# Recognition of a mixed greasy and charged helical surface by an antibody Fv

## The site and the starting interface

The target is an ATP-binding protein from *Desulfobotulus*, possibly one domain of it. The site combines apolar helix faces with a fringe of acidic and basic side chains, and a flexible-looking loop runs alongside. A binder must bury the greasy patches while giving each nearby charge a suitable partner. Structures and outcomes alike are computed, not measured: each verdict reflects how a structure prediction model scores the variant's interface.

Target sequence: MKKIRVEAVLDKLETVLVFTGEEAEAAGLDPGKCIKLALVLEEAFVNICSYAYPEGSGITEIFCYTDESFFMVEIHDEGEAFNILSLPDPDTSLGIDEREIGGLGIHFIRKFTDKVTYRREENRNILSMHFGIH

Starting antibody, heavy and light variable domains: VH: QVQLLESGAVLARPGTSVKISCKASGFTITDDIMHWVKQRPGQGLEWIGGNDLEFGLIMYDPKFQGRVTITADTSTSTVFMELSSLRSEDTAVYYCARLEDITRLYWGQGTLVTVSS VL: DIQMTQSPSSLSASVGDRVTITCKASQDIRNALSWYQQKPEKAPKSLIYYTKYLADGVPSRFSGSGSGTDYTLTISSLQPEDFATYYCLQTKRFPLTFGGGTKVEIK

In silico complex, binder last:
Amino acid sequence: MKKIRVEAVLDKLETVLVFTGEEAEAAGLDPGKCIKLALVLEEAFVNICSYAYPEGSGITEIFCYTDESFFMVEIHDEGEAFNILSLPDPDTSLGIDEREIGGLGIHFIRKFTDKVTYRREENRNILSMHFGIH
Amino acid sequence: QVQLLESGAVLARPGTSVKISCKASGFTITDDIMHWVKQRPGQGLEWIGGNDLEFGLIMYDPKFQGRVTITADTSTSTVFMELSSLRSEDTAVYYCARLEDITRLYWGQGTLVTVSS
Amino acid sequence: DIQMTQSPSSLSASVGDRVTITCKASQDIRNALSWYQQKPEKAPKSLIYYTKYLADGVPSRFSGSGSGTDYTLTISSLQPEDFATYYCLQTKRFPLTFGGGTKVEIK
């Protein structure tokens, strides 16, 4: 298990993507899944930056786990209890120029992970994402 | 192996419509975004639109607004593009393409549409 | 829209030459950049995806690099079958946009 701690701000997105990408490659995740991982983490981290700390700033911890079958990433924050998997579908009334392909909401998180779950424990929001290694 | 097999060449008159089919094999068409790309003779590649069947999301380039309709039939693994109100500048090869991992296109063989009076 | 500026628009080279083609995006595309080879009257073929990964069956003389807004396709030793037109494509944002193409011709 490896982890990093970053402030929940967009300036830290690249640090998160580099850390998780290096851990995914070391775990043997194929290139297609590494690309999916990066897109999913961007969406998840941006949402945490937007919703977790409405009154200030806070810390996010990102954990990477590997077993025989899965590479797993957990994102923990100590913000307000909020299940980001309950966010509504993206607003498609906007023009296509205002949507990123990977930024179409939680549906892409579900589409690109083998399993995604949310839990609230010990004053933490925990988003858990699984990617099959084989 | 991934294959995208498009329908045959079309000769059409100005003001009419054309519907091109693209039959997919070797993957599940709901897993990826299916795209259409135009190439005029001697010209570059131009994106027309795409369809993410899993989410029911259809996207069009504004240049084709109101003239293009992208549809699919998942039971036959076939995607379609219909272009209406044809003009001479619509003479082109039309490619269907599969976007795997949102970074890699696999291409059909192309369908030549010729619009002449 | 993300504009993709591809250069050069054409080049002449000899077998064995090193060839470099560049694409510049009008904004950061976070490596969502792919390269395609097209021969006359044929469909494009995938060469490189996500900046640097070779598509299946692509010879190792092809390589890709870049980040942010600046991306490069390199052919280390040009072969006769490499005379073609090359396109980059960004898939970070809709609409998908291609570079203008680079025609590689025999000198």
């Amino acid at each position: 298990m490896k982890k990093i701690r970053v402030e929940a701000v967009l300036d830290k997105l690249e640090t998160v993507l580099v850390f998780t990408g290096e851990e995914a490659e070391a775990a043997g995740l194929d290139p297609g899944k590494c690309i999916k991982l990066a897109l999913v983490l961007e969406e998840a981290f941006v949402n945490i930056c937007s919703y977790a700390y409405p009154e200030g700033s806070g810390i996010t911890e990102i954990f990477c786990y590997t077993d025989e079958s899965f590479f797993m990433v957990e994102i923990h924050d100590e913000g307000e209890a909020f299940n980001i998997l309950s966010l509504p579908d993206p607003d498609t009334s906007l023009g296509i120029d205002e949507r990123e392909i990977g930024g179409l909401g939680i549906h892409f998180i579900r589409k690109f992970t083998d399993k995604v779950t949310y839990r609230r424990e010990e004053n933490r929001n925990i988003l858990s994402m699984h990617f099959g290694i084989h | 192996q991934v294959q995208l097999l498009e329908s045959g060449a079309v000769l059409a008159r100005p003001g009419t419509s054309v519907k091109i089919s693209c039959k997919a094999s070797g993957f599940t068409i709901t897993d990826d975004i299916m795209h259409w790309v135009k190439q005029r003779p001697g010209q570059g590649l131009e994106w027309i639109g795409g369809n993410d069947l899993e989410f029911g999301l259809i996207m069009y380039d504004p240049k084709f607004q109101g003239r293009v309709t992208i549809t699919a039939d998942t039971s036959t693994s076939t995607v379609f593009m219909e272009l209406s109100s044809l003009r001479s500048e619509d003479t082109a090869v039309y490619y269907c393409a599969r976007l795997e991992d949102i970074t890699r296109l696999y291409w059909g063989q192309g369908t030549l549409v010729t619009v002449s009076s | 829209d993300i504009q993709m500026t591809q250069s050069p628009s054409s080049l002449s080279a000899s077998v064995g030459d090193r060839v470099t083609i560049t694409c510049k995006a009008s904004q950061d595309i976070r490596n969502a950049l792919s390269w395609y080879q097209q021969k006359p009257e044929k469909a494009p073929k995938s060469l490189i995806y996500y900046t640097k990964y070779l598509a299946d069956g692509v010879p190792s003389r092809f390589s890709g690099s870049g980040s942010g807004t600046d991306y490069t396709l390199t052919i280390s030793s040009l072969q006769p079958e490499d005379f073609a037109t090359y396109y980059c494509l960004q898939t970070k944002r809709f609409p998908l946009t291609f570079g203008g193409g680079t025609k590689v011709e025999i000198k």

Numbering runs sequentially along each chain, so it can differ from standard antibody schemes.

In the starting model, heavy D52 and E54 form salt bridges with target K111, and heavy D101 does so with target K36. Heavy I102 sits against target L39 and F112. On the light chain, R30 lies on target L13, Y49 and Y50 on target I35, and K92 pairs with target E42. This design is the first baseline; a variant replaces it only when it is predicted to be better.

## CDR-H2 and its light-chain partners

The first variant is heavy E54A/F55L. In the baseline, E54 forms a salt bridge with target K111, and F55 packs against target H107 and K111. After E54A/F55L, the predicted affinity for the target is lower. The new contacts are too uncertain to read. Losing a negative charge beside a lysine, and an aromatic ring with it, plausibly contributes, but the pair does not separate the two.

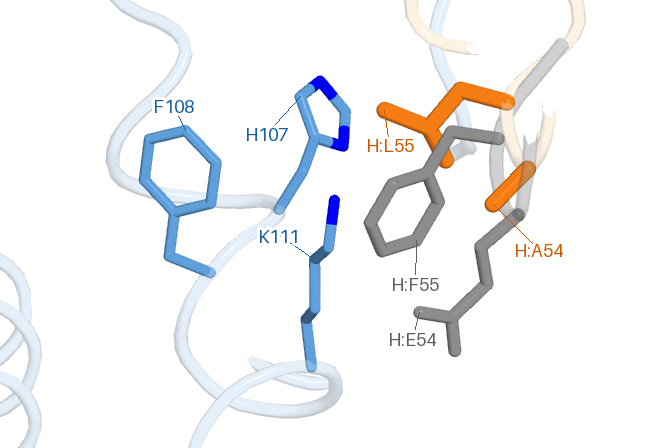
Heavy E54A/F55L near target H107, F108 and K111, with the old side chains gray, the new ones orange and the target's residues blue. Dashes in these pictures mark polar contacts in a single prediction; the description keeps to bonds found in a majority of the models.

The next variant is heavy L57F/light Y50R. Heavy L57 rests on target L104, while light Y50, in CDR-L2, covers target I35. If L57F/Y50R is tested, it should come out behind the baseline. The model does not settle on a reliable placement for either new residue. Arginine is a poor match for apolar I35, which may be part of the cause.

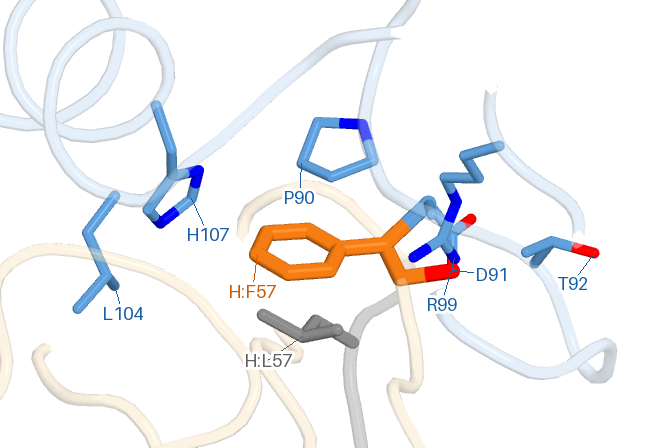
Heavy L57F with target P90, D91, T92, R99, L104 and H107.

Heavy L57M/light T91V keeps position 57 apolar and flexible. L57 again starts on target L104; T91, in CDR-L3, has no lasting contact with the target. Per the model, L57M/T91V probably impairs recognition of the target. The variant's contacts cannot be trusted, so they offer no explanation.

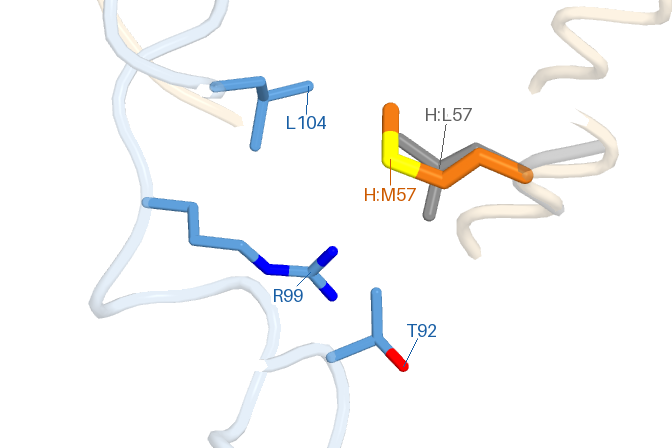
Heavy L57M, laid onto the earlier design's pose, with target T92, R99 and L104.

## CDR-L2 and CDR-L3

Light Y53L/F94Y changes two aromatic positions. Y53 lies against target P31, and F94 against target I96. Next to the baseline, the Y53L/F94Y variant is predicted to bind the target worse. Its interface is not confidently modelled. Y53L removes a ring from the proline contact, a possible cost, but the pair leaves the share of each change open.

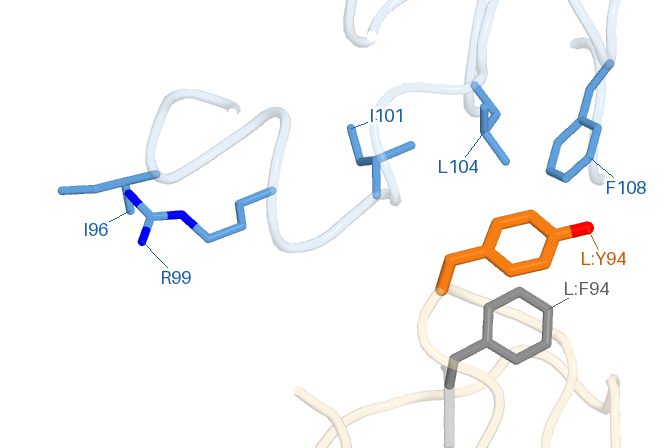
Light F94Y with target I96, R99, I101, L104 and F108.

## The CDR-H3 tip and CDR-L1

Heavy I102Y/light N31Y places a tyrosine in each of two loops. Heavy I102 packs on target L39 and F112; light N31 makes no steady contact. After I102Y/N31Y, the predicted affinity for the target is higher, and both changes enter the baseline. Heavy Y102 keeps L39 and F112 and adds target F108, while light Y31 hydrogen-bonds to target E14. The pose also shifts, with light Y53 leaving P31. The larger aromatic surface and the new polar contact both plausibly help, though neither is isolated.

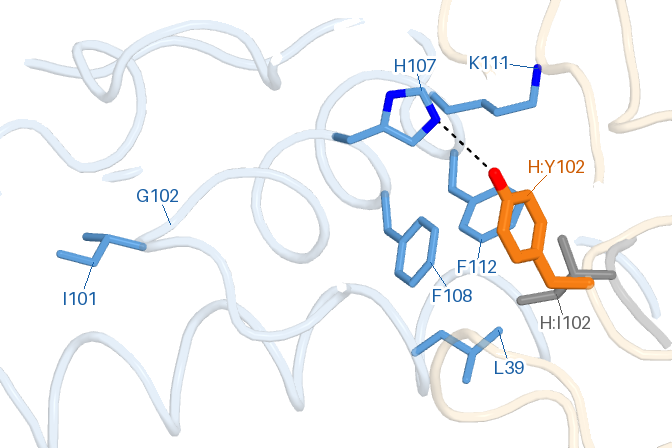
Heavy I102Y with target L39, I101, G102, H107, F108, K111 and F112.

Heavy Y102P tests that H3 position alone, replacing a tyrosine that packs on target L39, F108 and F112. If Y102P is tested, it should come out level with the baseline, which stays as it is. P102 gives up F108 but touches target I35, K36, L39 and F112. Heavy D101 loses its salt bridge with K36. The proline's own apolar contacts may offset that loss.

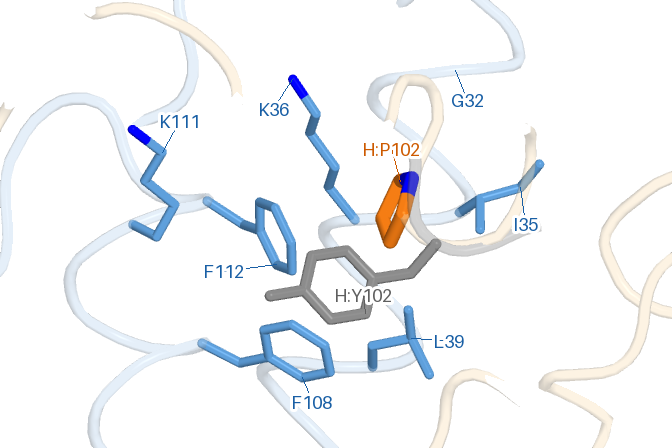
Heavy Y102P with target G32, I35, K36, L39, F108, K111 and F112.

Light R30D reverses a charge in CDR-L1. In the current baseline, R30 packs on target L13 and E42 and forms a salt bridge with target E14. Per the model, R30D probably impairs recognition of the target. The pose moves, and D30 now sits near E42, negative beside negative. Light R93 gains a salt bridge with E42, but the exchange of attraction for repulsion at position 30 is a likely cost.

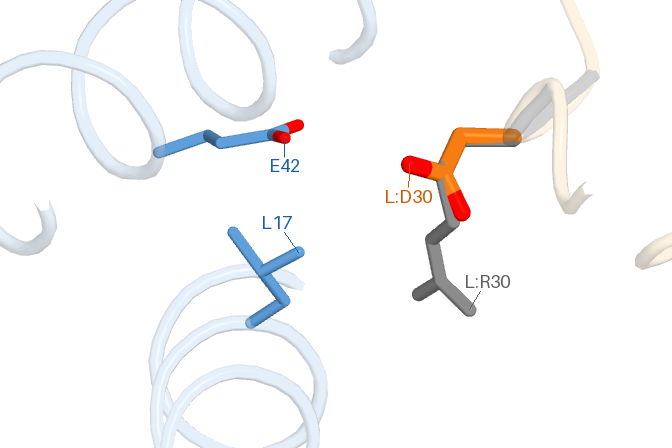
Light R30D with target L17 and E42, the old binder laid onto the new pose.

Heavy L57K/light R30L swaps character at two positions: a leucine becomes charged and an arginine becomes greasy. L57 packs on target P90, L104 and H107; R30 has the contacts just described. Next to the baseline, the L57K/R30L variant is predicted to bind the target far better, and both changes are carried forward. L30 packs on target L13, L17 and E42, so a better apolar match in CDR-L1 may contribute. K57 hardly meets the target, and its contacts do not explain a benefit. The pose shifts too: heavy D52 loses K111, while heavy F55 reaches L104 and Y102 reaches I101.

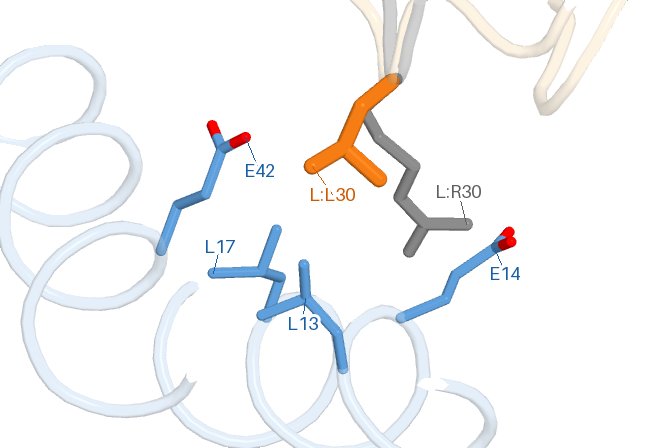
Light R30L with target L13, E14, L17 and E42.

## CDR-H2 and CDR-H3 together

Heavy F55Y/Y102P alters two neighboring aromatic contacts. F55 now packs on target L104 and H107; Y102 packs on target I101, G102, F108 and F112. After F55Y/Y102P, the predicted affinity for the target is much lower. No dependable contacts emerge for the new residues. The same proline was tolerated alone in an earlier baseline, so either F55Y or the changed surroundings could account for the difference.

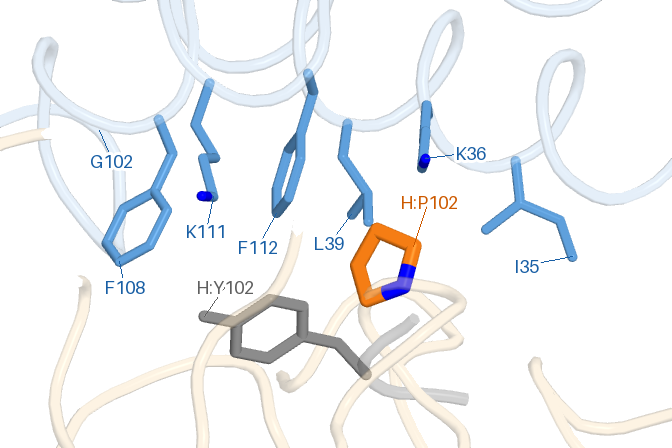
Heavy Y102P with target I35, K36, L39, G102, F108, K111 and F112.

## CDR-L3 beside the target loop

Light F94Y now appears by itself. F94 packs on target I101 and shares a backbone-to-backbone hydrogen bond with target R99. If F94Y is tested, it should come out ahead of the baseline, and it is kept. Y94 retains both contacts, and its backbone makes a further hydrogen bond to R99. Nearby, light D1 gains a salt bridge with R99. The tyrosine's added hydroxyl has no listed bond of its own, so the benefit is more likely indirect.

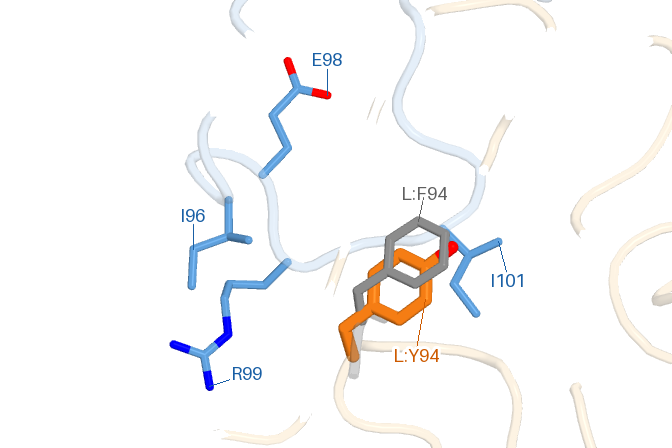
Light F94Y with target I96, E98, R99 and I101.

Heavy D31Y/light L96F adds aromatic bulk in CDR-H1 and CDR-L3. D31 has only a glancing contact with target K111; L96 packs on target I101. Per the model, D31Y/L96F probably leaves recognition of the target intact, and the baseline is unchanged. Heavy Y31 finds no stable partner, while light F96 keeps I101. Heavy D101 loses its salt bridge with K36. One apolar residue replacing another against I101 fits the level result.

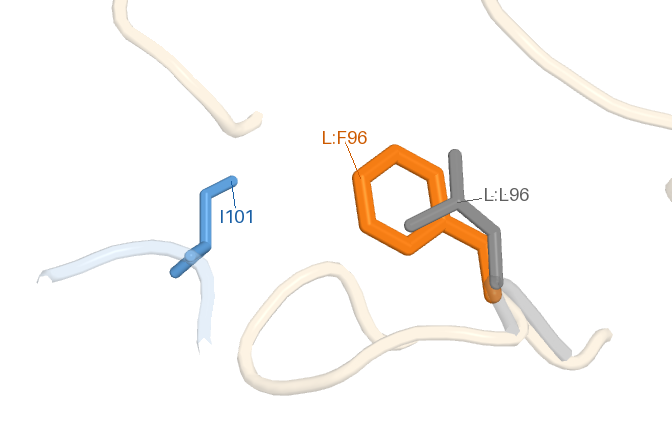
Light L96F with target I101.

Light P95K/L96P alters adjacent CDR-L3 positions. P95 just reaches target R99, and L96 packs on target I101. Next to the baseline, the P95K/L96P variant is predicted to bind the target worse. Neither new residue holds a steady contact. Heavy D101 also loses I35 and K36, and heavy Y102 trades L39 for L104. Losing the apolar contact with I101 is a likely part of the cost.

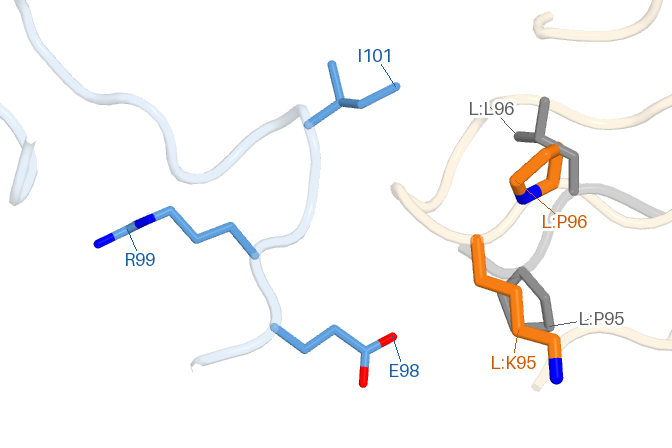
Light P95K/L96P with target E98, R99 and I101.

Heavy K57E/light Y94F reverses one charge and removes one hydroxyl. K57 lies at the edge of target E98; Y94 holds R99 through its backbone and packs on I101. After K57E/Y94F, the predicted affinity for the target is lower. E57 gains a salt bridge with R99, but light D1 loses its own, and light R93 no longer packs there. F94 keeps I101 and one backbone bond to R99. The new charge pair apparently does not repay these losses.

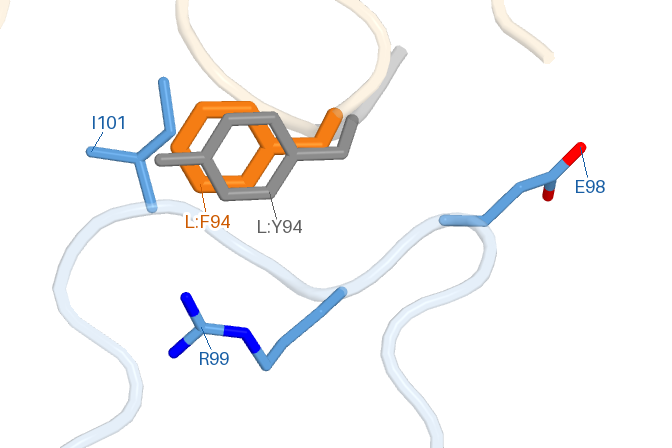
Light Y94F with target E98, R99 and I101.

## CDR-L2 and the edge of CDR-L3

Light Y53H/Y94N replaces two tyrosines with smaller polar residues. Y53 hydrogen-bonds to target E25 and packs on P31 and I35; Y94 has the R99 and I101 contacts described above. If Y53H/Y94N is tested, it should come out far behind the baseline. H53 keeps only I35, and N94 moves to target D97. The pose shifts, and heavy F55 and Y102 lose apolar partners. Reduced aromatic coverage is a plausible cause, shared between the changes.

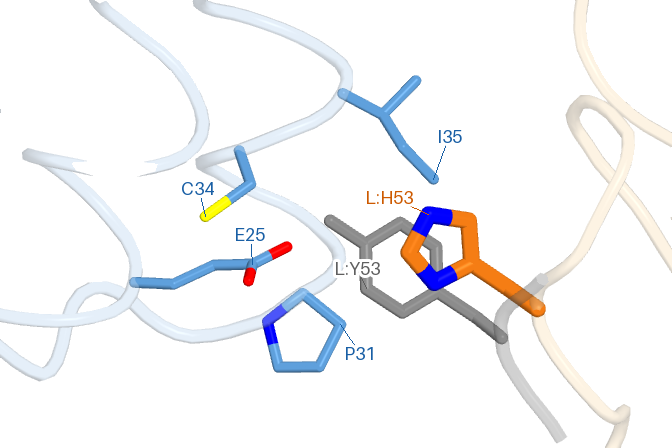
Light Y53H with target E25, P31, C34 and I35.

Light P95E puts an acid where a proline grazes target R99. Per the model, P95E probably impairs recognition of the target severely. E95 does form a salt bridge with R99, yet light D1 loses its own, heavy D101 loses I35 and heavy Y102 loses L39. The added attraction seems to come at the expense of contacts elsewhere.

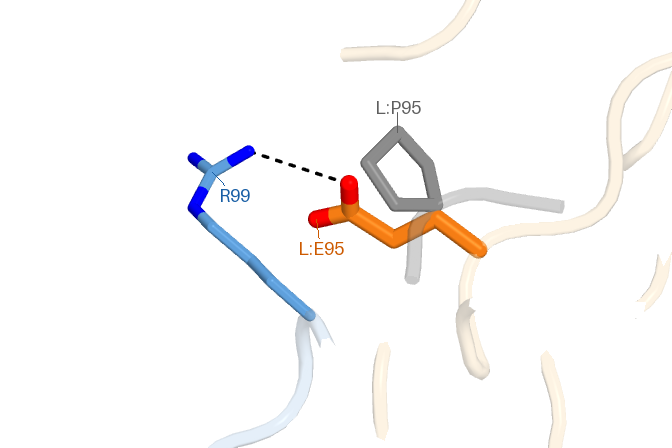
Light P95E with target R99.

## CDR-H2 and CDR-L1 at opposite edges

Heavy E54G/light Y31E changes a residue on each chain. E54 forms a salt bridge with target K111; Y31 hydrogen-bonds to and packs on target E14. Next to the baseline, the E54G/Y31E variant is predicted to bind the target much worse. The replacement contacts are unresolved. E54G removes a favorable charge, and Y31E sets an acid near E14; either or both could be responsible.

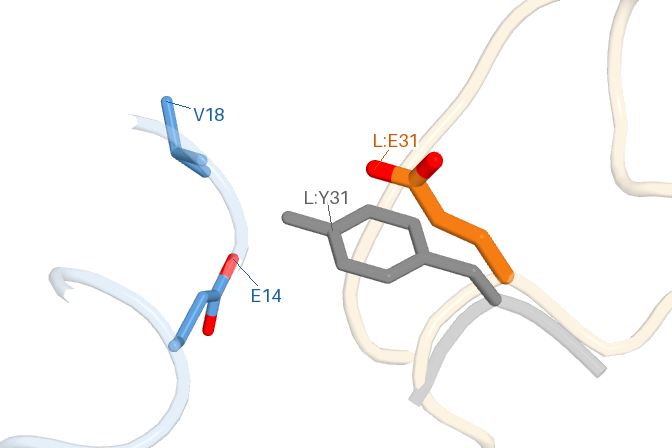
Light Y31E with target E14 and V18.

## The final complex

The best design is the baseline carrying heavy L57K/I102Y and light R30L/N31Y/F94Y. It is predicted to bind far better than the starting antibody, and its modelled interface is confident.

Final antibody, heavy and light variable domains: VH: QVQLLESGAVLARPGTSVKISCKASGFTITDDIMHWVKQRPGQGLEWIGGNDLEFGKIMYDPKFQGRVTITADTSTSTVFMELSSLRSEDTAVYYCARLEDYTRLYWGQGTLVTVSS VL: DIQMTQSPSSLSASVGDRVTITCKASQDILYALSWYQQKPEKAPKSLIYYTKYLADGVPSRFSGSGSGTDYTLTISSLQPEDFATYYCLQTKRYPLTFGGGTKVEIK

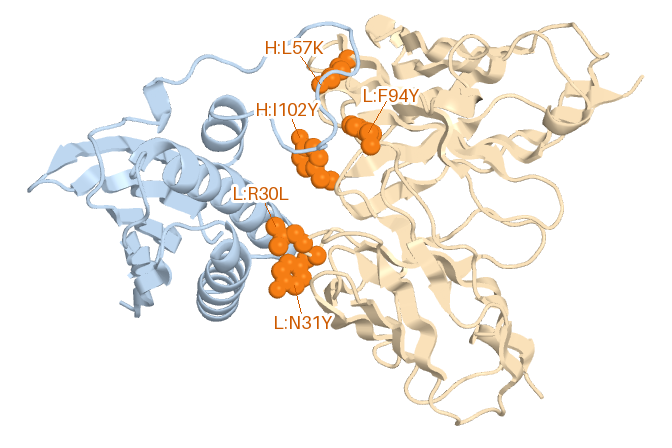
The whole final complex, with the target pale blue, the binder pale orange and the side chains that differ from the start shown as orange spheres.

## What this target wants from a binder

The predictions favor aromatic and apolar side chains over the greasy surfaces, with charges placed opposite their partners. At heavy 102, tyrosine covers L39, I101, F108 and F112; proline matches it once but fails alongside F55Y. Heavy F55 suits L104 and H107, and its leucine and tyrosine replacements appear only in losing pairs. Heavy E54 answers K111, and both pairs that remove it fare worse.

On the light chain, leucine at 30 suits L13 and L17, whereas aspartate, tested alone, is unfavorable near E42. Tyrosine at 31 engages E14, and tyrosine at 53 serves E25, P31 and I35. At 94, tyrosine is favored over phenylalanine in the later pose, though not in the earlier pair with Y53L. Position 96 wants an apolar side chain against I101, where leucine and phenylalanine both serve.

Heavy K57 belongs to a strongly favored pair, but its sparse contacts leave its own role uncertain. The clearest caution concerns R99: new acids at heavy 57 and light 95 both reach it, yet neither variant gains. Light P95 is best left alone, and a new salt bridge is worth little if it disturbs the packing around it.